The binder covers a patch made mostly of loops on a thioredoxin-dependent peroxiredoxin from a Deltaproteobacteria bacterium. The patch joins a proline-rich stretch, a short leucine-bearing strand and the end of a helix, with charged residues in the surrounding loops. The binder is a nanobody of 114 residues. Every structure and every effect on binding described here comes from computation rather than experiment.

Target sequence: MTLLVAALSFFTGCAEPTPKDSGPATDDTASDTAADTATDTATDTAAPKLIGTPPEAAIDAPEFAAQNRDGAARARGNLLGQPTVMWFFPSADTPGCTIEGCGYRELQSHFDALGVQIVGVGFNPPEDMQAWAVDQSFTYELWTDTDRTLAMTYGAAKRVDQPSPSRITMLLDAEGRLLLEYVGAIDTGTHPGDVLADCEALFGR

Starting nanobody: QVQLVESGGGLVQVGGSLRLSCVVSGSISNLYLLGWYRQAPGKRREMVADIFADGRTNYAGSVKGRFTISRDNAKKTSYLQMNNVKPEDTGVYYCRLVSSEVYWGQGTQVTVSS

Structure prediction before any mutation:
Amino acid sequence: MTLLVAALSFFTGCAEPTPKDSGPATDDTASDTAADTATDTATDTAAPKLIGTPPEAAIDAPEFAAQNRDGAARARGNLLGQPTVMWFFPSADTPGCTIEGCGYRELQSHFDALGVQIVGVGFNPPEDMQAWAVDQSFTYELWTDTDRTLAMTYGAAKRVDQPSPSRITMLLDAEGRLLLEYVGAIDTGTHPGDVLADCEALFGR
Amino acid sequence: QVQLVESGGGLVQVGGSLRLSCVVSGSISNLYLLGWYRQAPGKRREMVADIFADGRTNYAGSVKGRFTISRDNAKKTSYLQMNNVKPEDTGVYYCRLVSSEVYWGQGTQVTVSS
């Protein structure tokens, strides 16, 4: 019986979200672009609005102990040399985290073109991270925050014994300094595209 | 409207010095990160130096030890002191401001001649 024909070659968890790259509430391109493009060069270097928020002061990446999904140790040096999207997720293999992770997977080649690494950070053990990555075909880094230092430093956890981190994102520069934070309510379907747009504004060209 | 205006570019001999200035004009209170970028013909724009509001700095490896970035928060100005310039320092130098938005200047040409 040819029952298996259609099976099952799809990445079932990554089918849903379509990244949105437009600004959330702003829709002023029609009048401004038309006038500026036709006669005015004032928009040739026009500043895009950042979706993430600069912190009050620079925060350096801490010394920390983490493990990648393959069990390999990760430490502060792994955040140096290129910018990092560090997205904290409450739990591997849940629908919201899978939507967000699939969004990063879909956009990964665009992040790569900017020289930006994607690092997911959670409290699941490495074997759970690996199983999730295999199931969803994630190829980027997924770290277990073994000593909770990353979550505590960036505010994804308020206590070392907190059972899961909050869903927040930190954008670090190549020197491990915090450039933008994404705290508050994150729309998992649009957030990876929003982060990419900010990375294009900061690291493009 | 916020604008960034670079000045101080021009011709400089190899081994010489040049100082660039970038004045931020307009109604803006948060000058979180000021930076200098450069672009040689046919190359990608690259970071040269940046400086946070609290004075912490970063430099591209190719300019470390030769260039110094500074800022004057009261004047909303960043400076790039270029010492011991080399032919590879030739390019258009752009000022950048990261605030709630990213702003770029129009650029100023620096040409290093032997």
């Amino acid at each position: 019986m040819t029952l298996l024909v259609a099976a099952l070659s799809f990445f079932t968890g990554c089918a849903e979200p379509t990244p949105k790259d437009s600004g959330p509430a702003t829709d002023d391109t029609a009048s401004d672009t038309a006038a500026d493009t036709a006669t005015d060069t004032a928009t040739d270097t026009a500043a895009p609005k950042l979706i993430g928020t600069p912190p009050e002061a620079a925060i350096d990446a801490p010394e920390f102990a983490a493990q990648n999904r393959d069990g390999a140790a990760r430490a502060r040096g792994n955040l140096l040399g290129q910018p990092t999207v560090m997205w904290f997720f409450p739990s591997a293999d849940t629908p919201g985290c899978t939507i967000e992770g699939c969004g990063y997977r879909e956009l990964q080649s665009h992040f790569d073109a900017l020289g930006v690494q994607i690092v997911g950070v959670g409290f699941n053990p490495p074997e759970d991270m690996q199983a999730w990555a295999v199931d969803q075909s994630f190829t980027y880094e997924l770290w277990t925050d073994t000593d909770r230092t990353l979550a505590m430093t960036y505010g994804a956890a308020k206590r070392v014994d907190q059972p899961s981190p909050s869903r927040i994102t930190m954008l670090l520069d190549a020197e491990g300094r915090l450039l933008l934070e994404y705290v508050g309510a994150i729309d998992t379907g649009t957030h990876p595209g929003d982060v990419l747009a900010d990375c294009e504004a900061l690291f493009g060209r | 409207q916020v604008q960034l205006v670079e000045s101080g570019g021009g011709l400089v001999q190899v081994g010489g010095s040049l100082r660039l200035s970038c004045v931020v004009s307009g109604s803006i209170s948060n000058l979180y990160l000021l930076g200098w970028y450069r672009q040689a013909p046919g190359k990608r724009r690259e970071m040269v130096a940046d400086i946070f509001a609290d004075g912490r700095t970063n430099y591209a490896g190719s300019v470390k030890g030769r260039f110094t970035i500074s800022r004057d928060n009261a004047k909303k100005t960043s400076y790039l002191q270029m010492n011991n310039v080399k032919p590879e320092d030739t390019g258009v130098y752009y000022c950048r401001l990261v605030s709630s938005e990213v702003y770029w200047g129009q650029g100023t040409q620096v040409t290093v001649s032997s």

Residues are numbered sequentially along each chain, not by an antibody scheme. At the start, the binder's CDR1 loop sets Tyr32 against target Pro54 and Pro55. In CDR2, Asp50 and Arg56 form salt bridges with target Arg177 and Asp60, while CDR3 reaches target Leu202 and the stretch from Ala47 to Leu50. Each variant makes its swaps in the baseline, meaning the best binder so far.

What does Ser100Tyr do in CDR3? It scores above the starting design and becomes the baseline. Serine offers a backbone-to-backbone hydrogen bond with target Leu50. Tyrosine keeps that bond and also rests against target Thr53 and Pro54. Aromatic rings pair well with proline, so the added packing probably explains the gain.

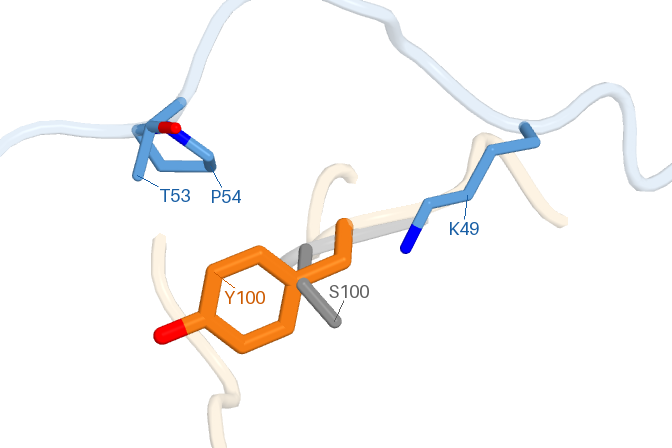
Ser100Tyr beside target Lys49, Thr53 and Pro54, with the old side chain gray, the new one orange and target residues blue. Dashes in these pictures mark polar contacts in a single prediction; the text goes by what most predictions agree on, which may be fewer bonds.

How does Val98Leu fare in the same loop? It is predicted to strengthen binding and is carried forward. Valine touches target Leu202, whereas the longer leucine reaches target Leu179 as well. It likely fills more of the hydrophobic space between strand and helix.

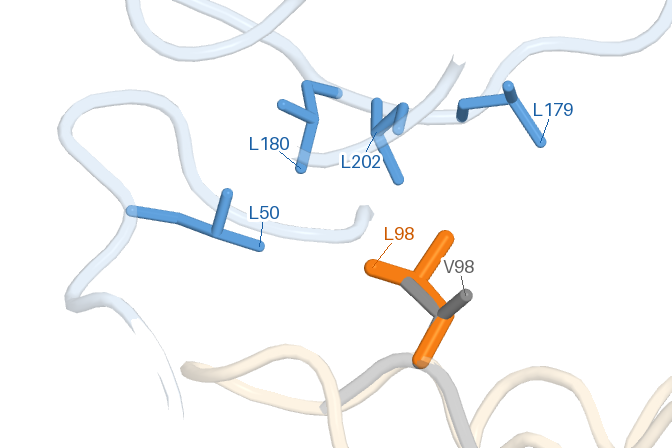
Val98Leu among target Leu50, Leu179, Leu180 and Leu202.

What about Arg96Phe, at the base of CDR3? This variant scores far below the baseline. Arginine donates a hydrogen bond to the backbone of target Leu202, which a phenylalanine side chain cannot do. That loss may be the cause, but the variant has no reliable bound arrangement from which to read new contacts.

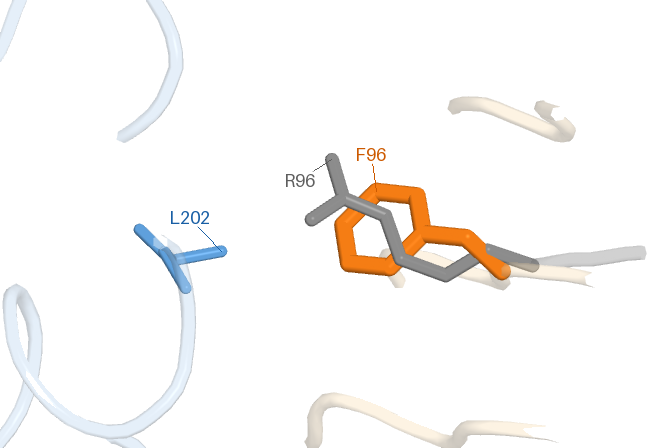
Arg96Phe near target Leu202.

What follows from Glu101Ser + Val102Leu, further along CDR3? The pair is predicted to improve binding, and both swaps enter the baseline. Glu101 packs against target Ala47 and Pro48 and forms a salt bridge with Lys49, all of which serine only grazes. At binder position 102, leucine keeps valine's contact with target Leu50 and trades Pro48 for Ala201 and Leu202. Packing against the helix may outweigh the lost salt bridge, though neither swap can be credited alone.

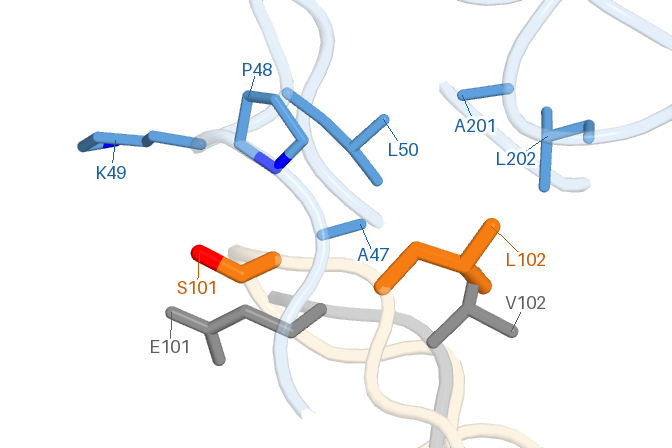
Glu101Ser + Val102Leu with target Ala47 to Leu50, Ala201 and Leu202.

Does Asp50Val + Tyr100Leu, spanning CDR2 and CDR3, help or hurt? It is predicted to be very harmful. Valine gives up the salt bridge to target Arg177. Leucine loses the backbone bond to target Leu50 and only brushes Thr53 and Pro54. Binder Thr57 and Asn58 find new hydrogen bonds, but these apparently cannot compensate. Either swap, or both, could be responsible.

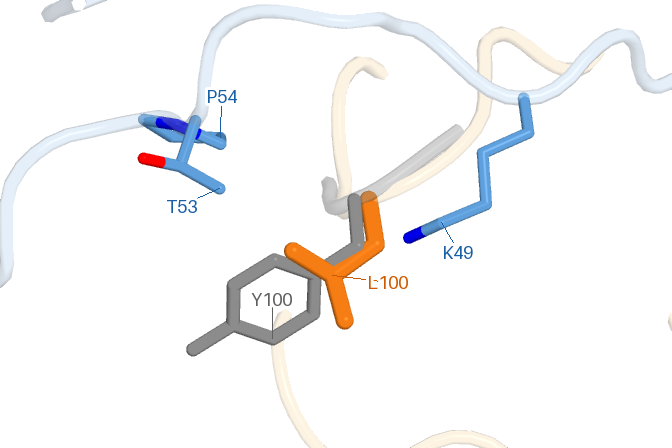
Tyr100Leu beside target Lys49, Thr53 and Pro54.

Where does Leu98Trp leave the design? It scores far below the baseline, so leucine stays. Leucine fits against target Leu179 and Leu202, while the tryptophan variant cannot be placed on the target with confidence. Taken with the earlier valine, this suggests a space that rewards a little extra length but has no room for a double ring.

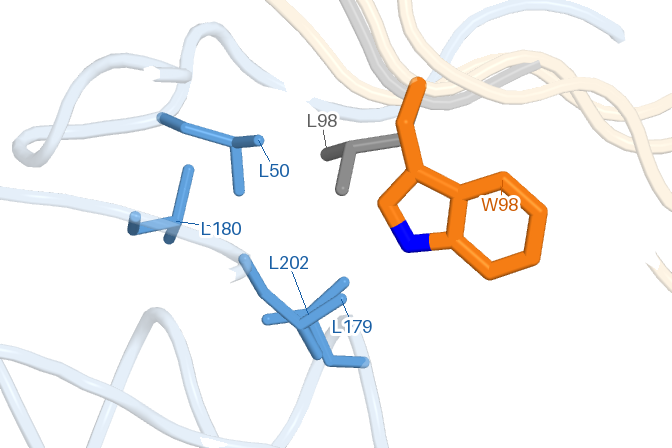
Leu98Trp laid onto the earlier design's pose, among target Leu50, Leu179, Leu180 and Leu202.

What happens with Leu102His? The swap is predicted to weaken binding greatly. Histidine still touches target Leu50 and Leu202, and replaces packing against Ala201 with a hydrogen bond to its backbone. However, binder Leu98 loses target Leu202, and binder Asn58 loses target Glu175. A polar ring probably sits poorly among these leucines, even with a bonding partner.

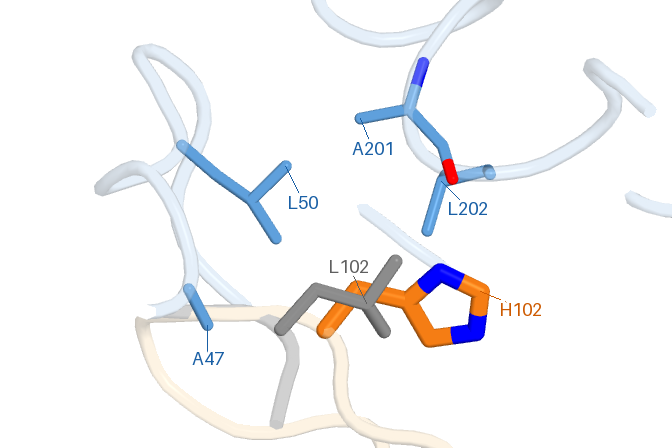
Leu102His with target Ala47, Leu50, Ala201 and Leu202.

How does CDR3 respond to Ser99Asp + Tyr100Gly? The variant scores far below the baseline. Position 99 hardly meets the target as either residue. Glycine at 100 loses both the close packing against target Thr53 and Pro54 and the backbone bond to Leu50. The missing ring and a looser loop are plausible causes, but the new charge may contribute too.

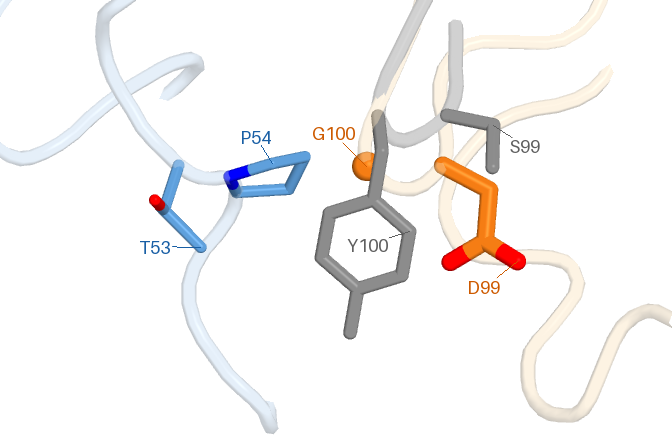
Ser99Asp + Tyr100Gly near target Thr53 and Pro54.

What is the effect of Asp54His in the binder's CDR2? It is predicted to impair binding severely. Aspartate only skims target Ala58, and histidine settles against it. Meanwhile, binder Arg56 loses its packing against that alanine and its hydrogen bond to the alanine's backbone. The new contact seems to displace a more valuable one.

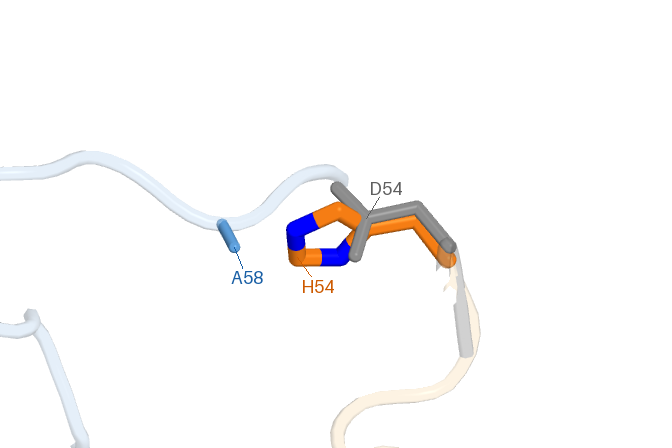
Binder swap Asp54His beside target Ala58.

How does Leu102Thr compare with the baseline? It scores far below. Leucine lies snugly against target Leu50, Ala201 and Leu202, which the shorter, more polar threonine scarcely reaches. Binder Asn58 also loses its hydrogen bond to target Glu175. As with histidine, the result points to a preference for a nonpolar side chain here.

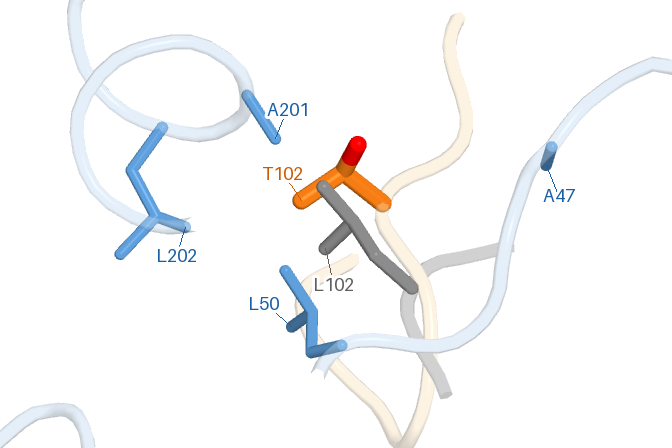
Leu102Thr with target Ala47, Leu50, Ala201 and Leu202.

What changes when Tyr100Phe removes a hydroxyl? The swap is predicted to be harmless, scoring about level with the baseline, which keeps tyrosine. Phenylalanine preserves the backbone bond to target Leu50 and the packing against Thr53 and Pro54. The ring therefore appears to be the useful part.

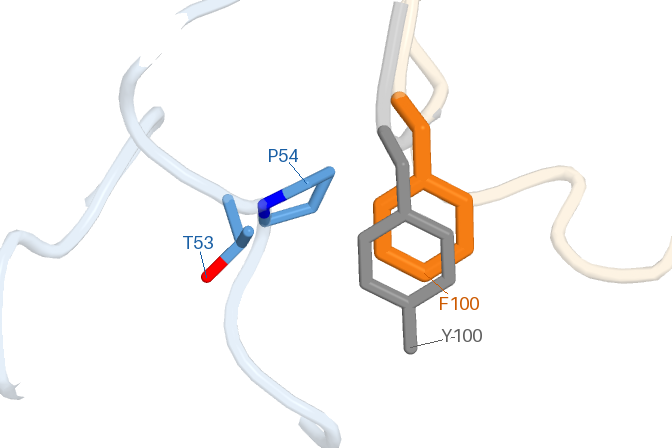
Tyr100Phe beside target Thr53 and Pro54.

And Ser99Trp, one residue earlier? It scores below the baseline and is dropped. Serine makes only glancing contact, while tryptophan packs against target Pro54. Yet binder Tyr32 loses touch with target Leu179, and binder Asn58 loses its bond to target Glu175. The added bulk may nudge other parts of the interface out of place.

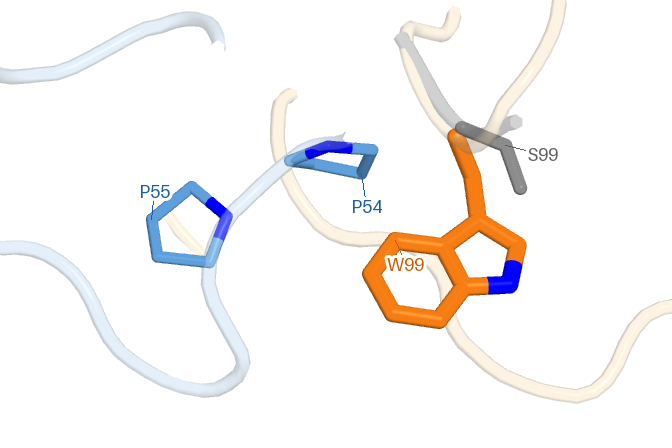
Ser99Trp near target Pro54 and Pro55.

What comes of Arg96His? It is predicted to weaken binding sharply. The hydrogen bond to the backbone of target Leu202 disappears, and histidine finds no lasting contact. Histidine can donate hydrogen bonds, but it is shorter than arginine and usually uncharged, which probably makes it a poor partner for this helix end.

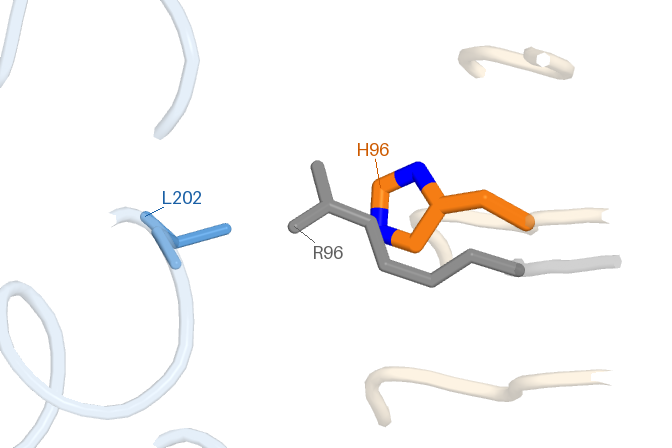
Arg96His near target Leu202.

How does Tyr32Arg + Tyr103Phe, in CDR1 and CDR3, turn out? It scores far below the baseline. Tyr32 nestles among target Pro54, Pro55, Ala58 and Leu179 and bonds to the backbone of Leu178. Arginine instead bonds to the backbone of target Pro54 and lies against Pro54 and Glu56. The binder shifts, and its Arg96 loses the bond to target Leu202. Position 103 has little contact before or after, so suspicion falls mainly on position 32.

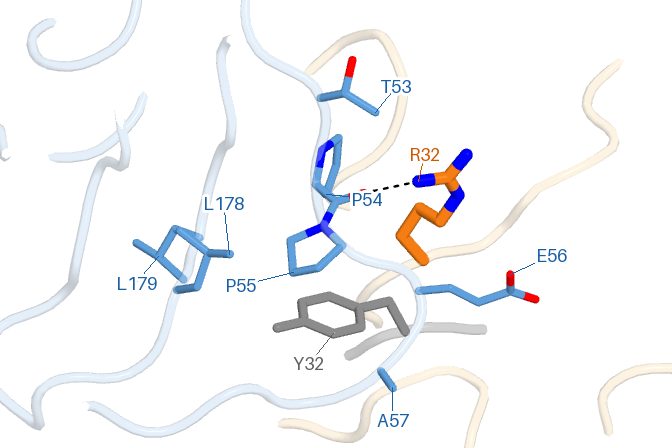
Tyr32Arg with target Thr53 to Ala57, Leu178 and Leu179.

What if the pair is Tyr32Pro + Tyr103Phe? This is also predicted to be very harmful. Of Tyr32's partners, proline keeps only target Pro54, and Phe103 again makes no stable contact. The binder moves, and although its Asp54 gains contacts, Arg96 loses its bond and Tyr100 leaves target Thr53 and Pro54. The two swaps' effects cannot be separated.

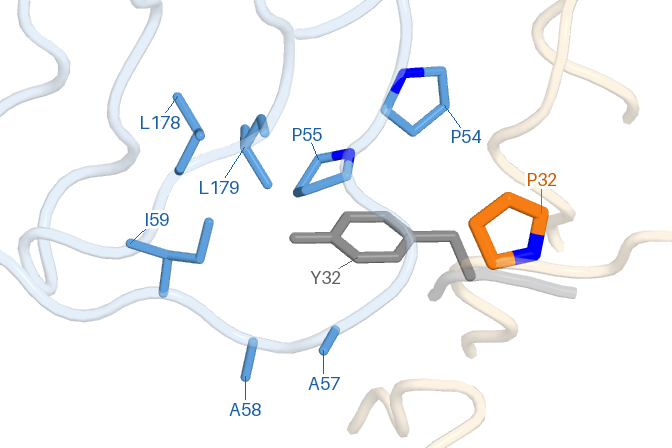
Tyr32Pro with target residues including Pro54, Pro55, Ala58, Leu178 and Leu179.

What does an amide bring in Arg96Asn? The variant scores far below the baseline. Asparagine loses the bond to target Leu202 and holds no other steady contact. The binder shifts, and its Leu98 also parts from target Leu202. All the replacements tried here are consistent with a need for arginine's reach, its charge, or both.

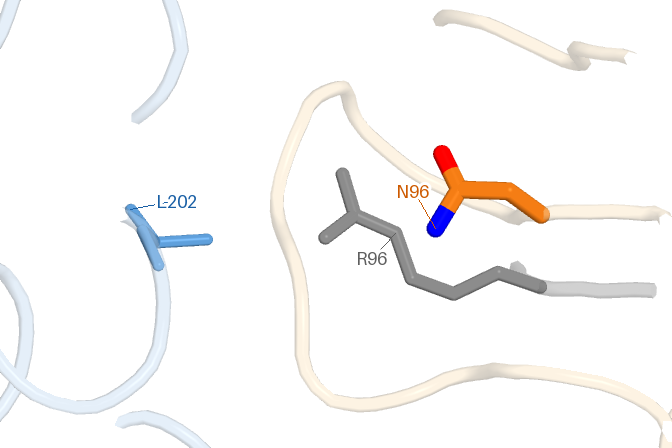
Arg96Asn near target Leu202.

How does Tyr32Leu do on its own? It is predicted to impair binding greatly. Leucine merely brushes target Pro54 and Pro55 and lacks tyrosine's hydrogen bond to Leu178. The binder changes position, losing the bonds from its Asn58 to target Glu175 and from its Tyr100 to target Leu50. This single swap suggests that Tyr32 helps seat the whole interface.

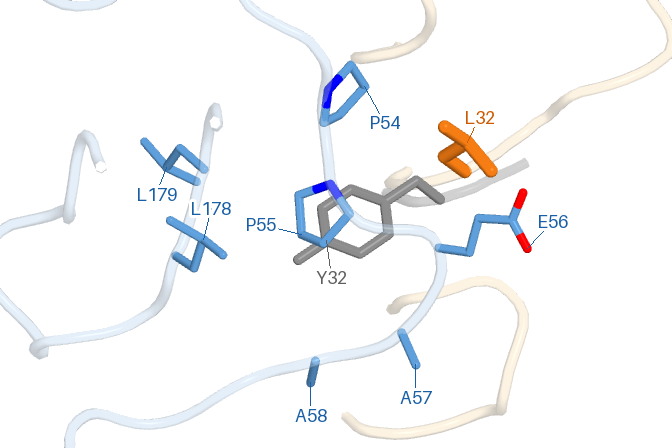
Tyr32Leu with target Pro54 to Ala58, Leu178 and Leu179.

The best design carries Val98Leu + Ser100Tyr + Glu101Ser + Val102Leu. It scores far above the start, and its interface is predicted with confidence.

Final nanobody: QVQLVESGGGLVQVGGSLRLSCVVSGSISNLYLLGWYRQAPGKRREMVADIFADGRTNYAGSVKGRFTISRDNAKKTSYLQMNNVKPEDTGVYYCRLLSYSLYWGQGTQVTVSS

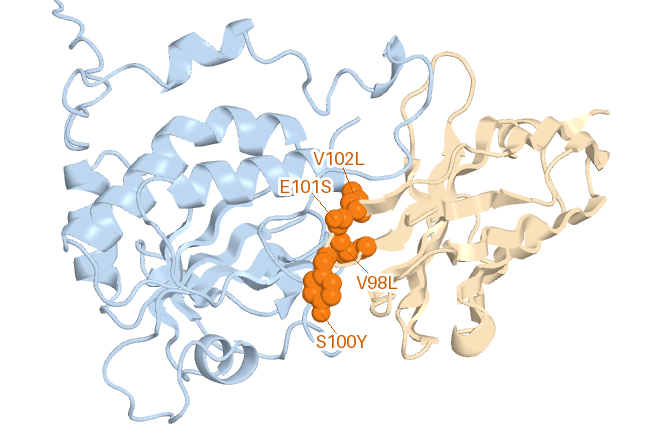
The final complex, with the target pale blue, the binder pale orange and side chains that differ from the start as orange spheres.

For this target, the predictions favor a binder that combines fitted hydrophobic packing with hydrogen bonds to the target's backbone. They favor tyrosine at binder position 32, bonding to target Leu178, and arginine at 96, bonding to target Leu202. Leucines at binder positions 98 and 102 cover the nonpolar surface of target Leu50, Leu179, Ala201 and Leu202. Tyrosine or phenylalanine at 100 covers target Thr53 and Pro54 while keeping the backbone bond to Leu50. In CDR2, the favored design retains the salt bridges of Asp50 and Arg56, the packing of Phe52 and the hydrogen bond of Asn58, though none of these residues is swapped alone.

The predictions argue against replacing binder Tyr32 or Arg96, and against tryptophan at 98 or 99, polar side chains at 102 and histidine at 54. A new contact is best weighed against the existing ones it disturbs.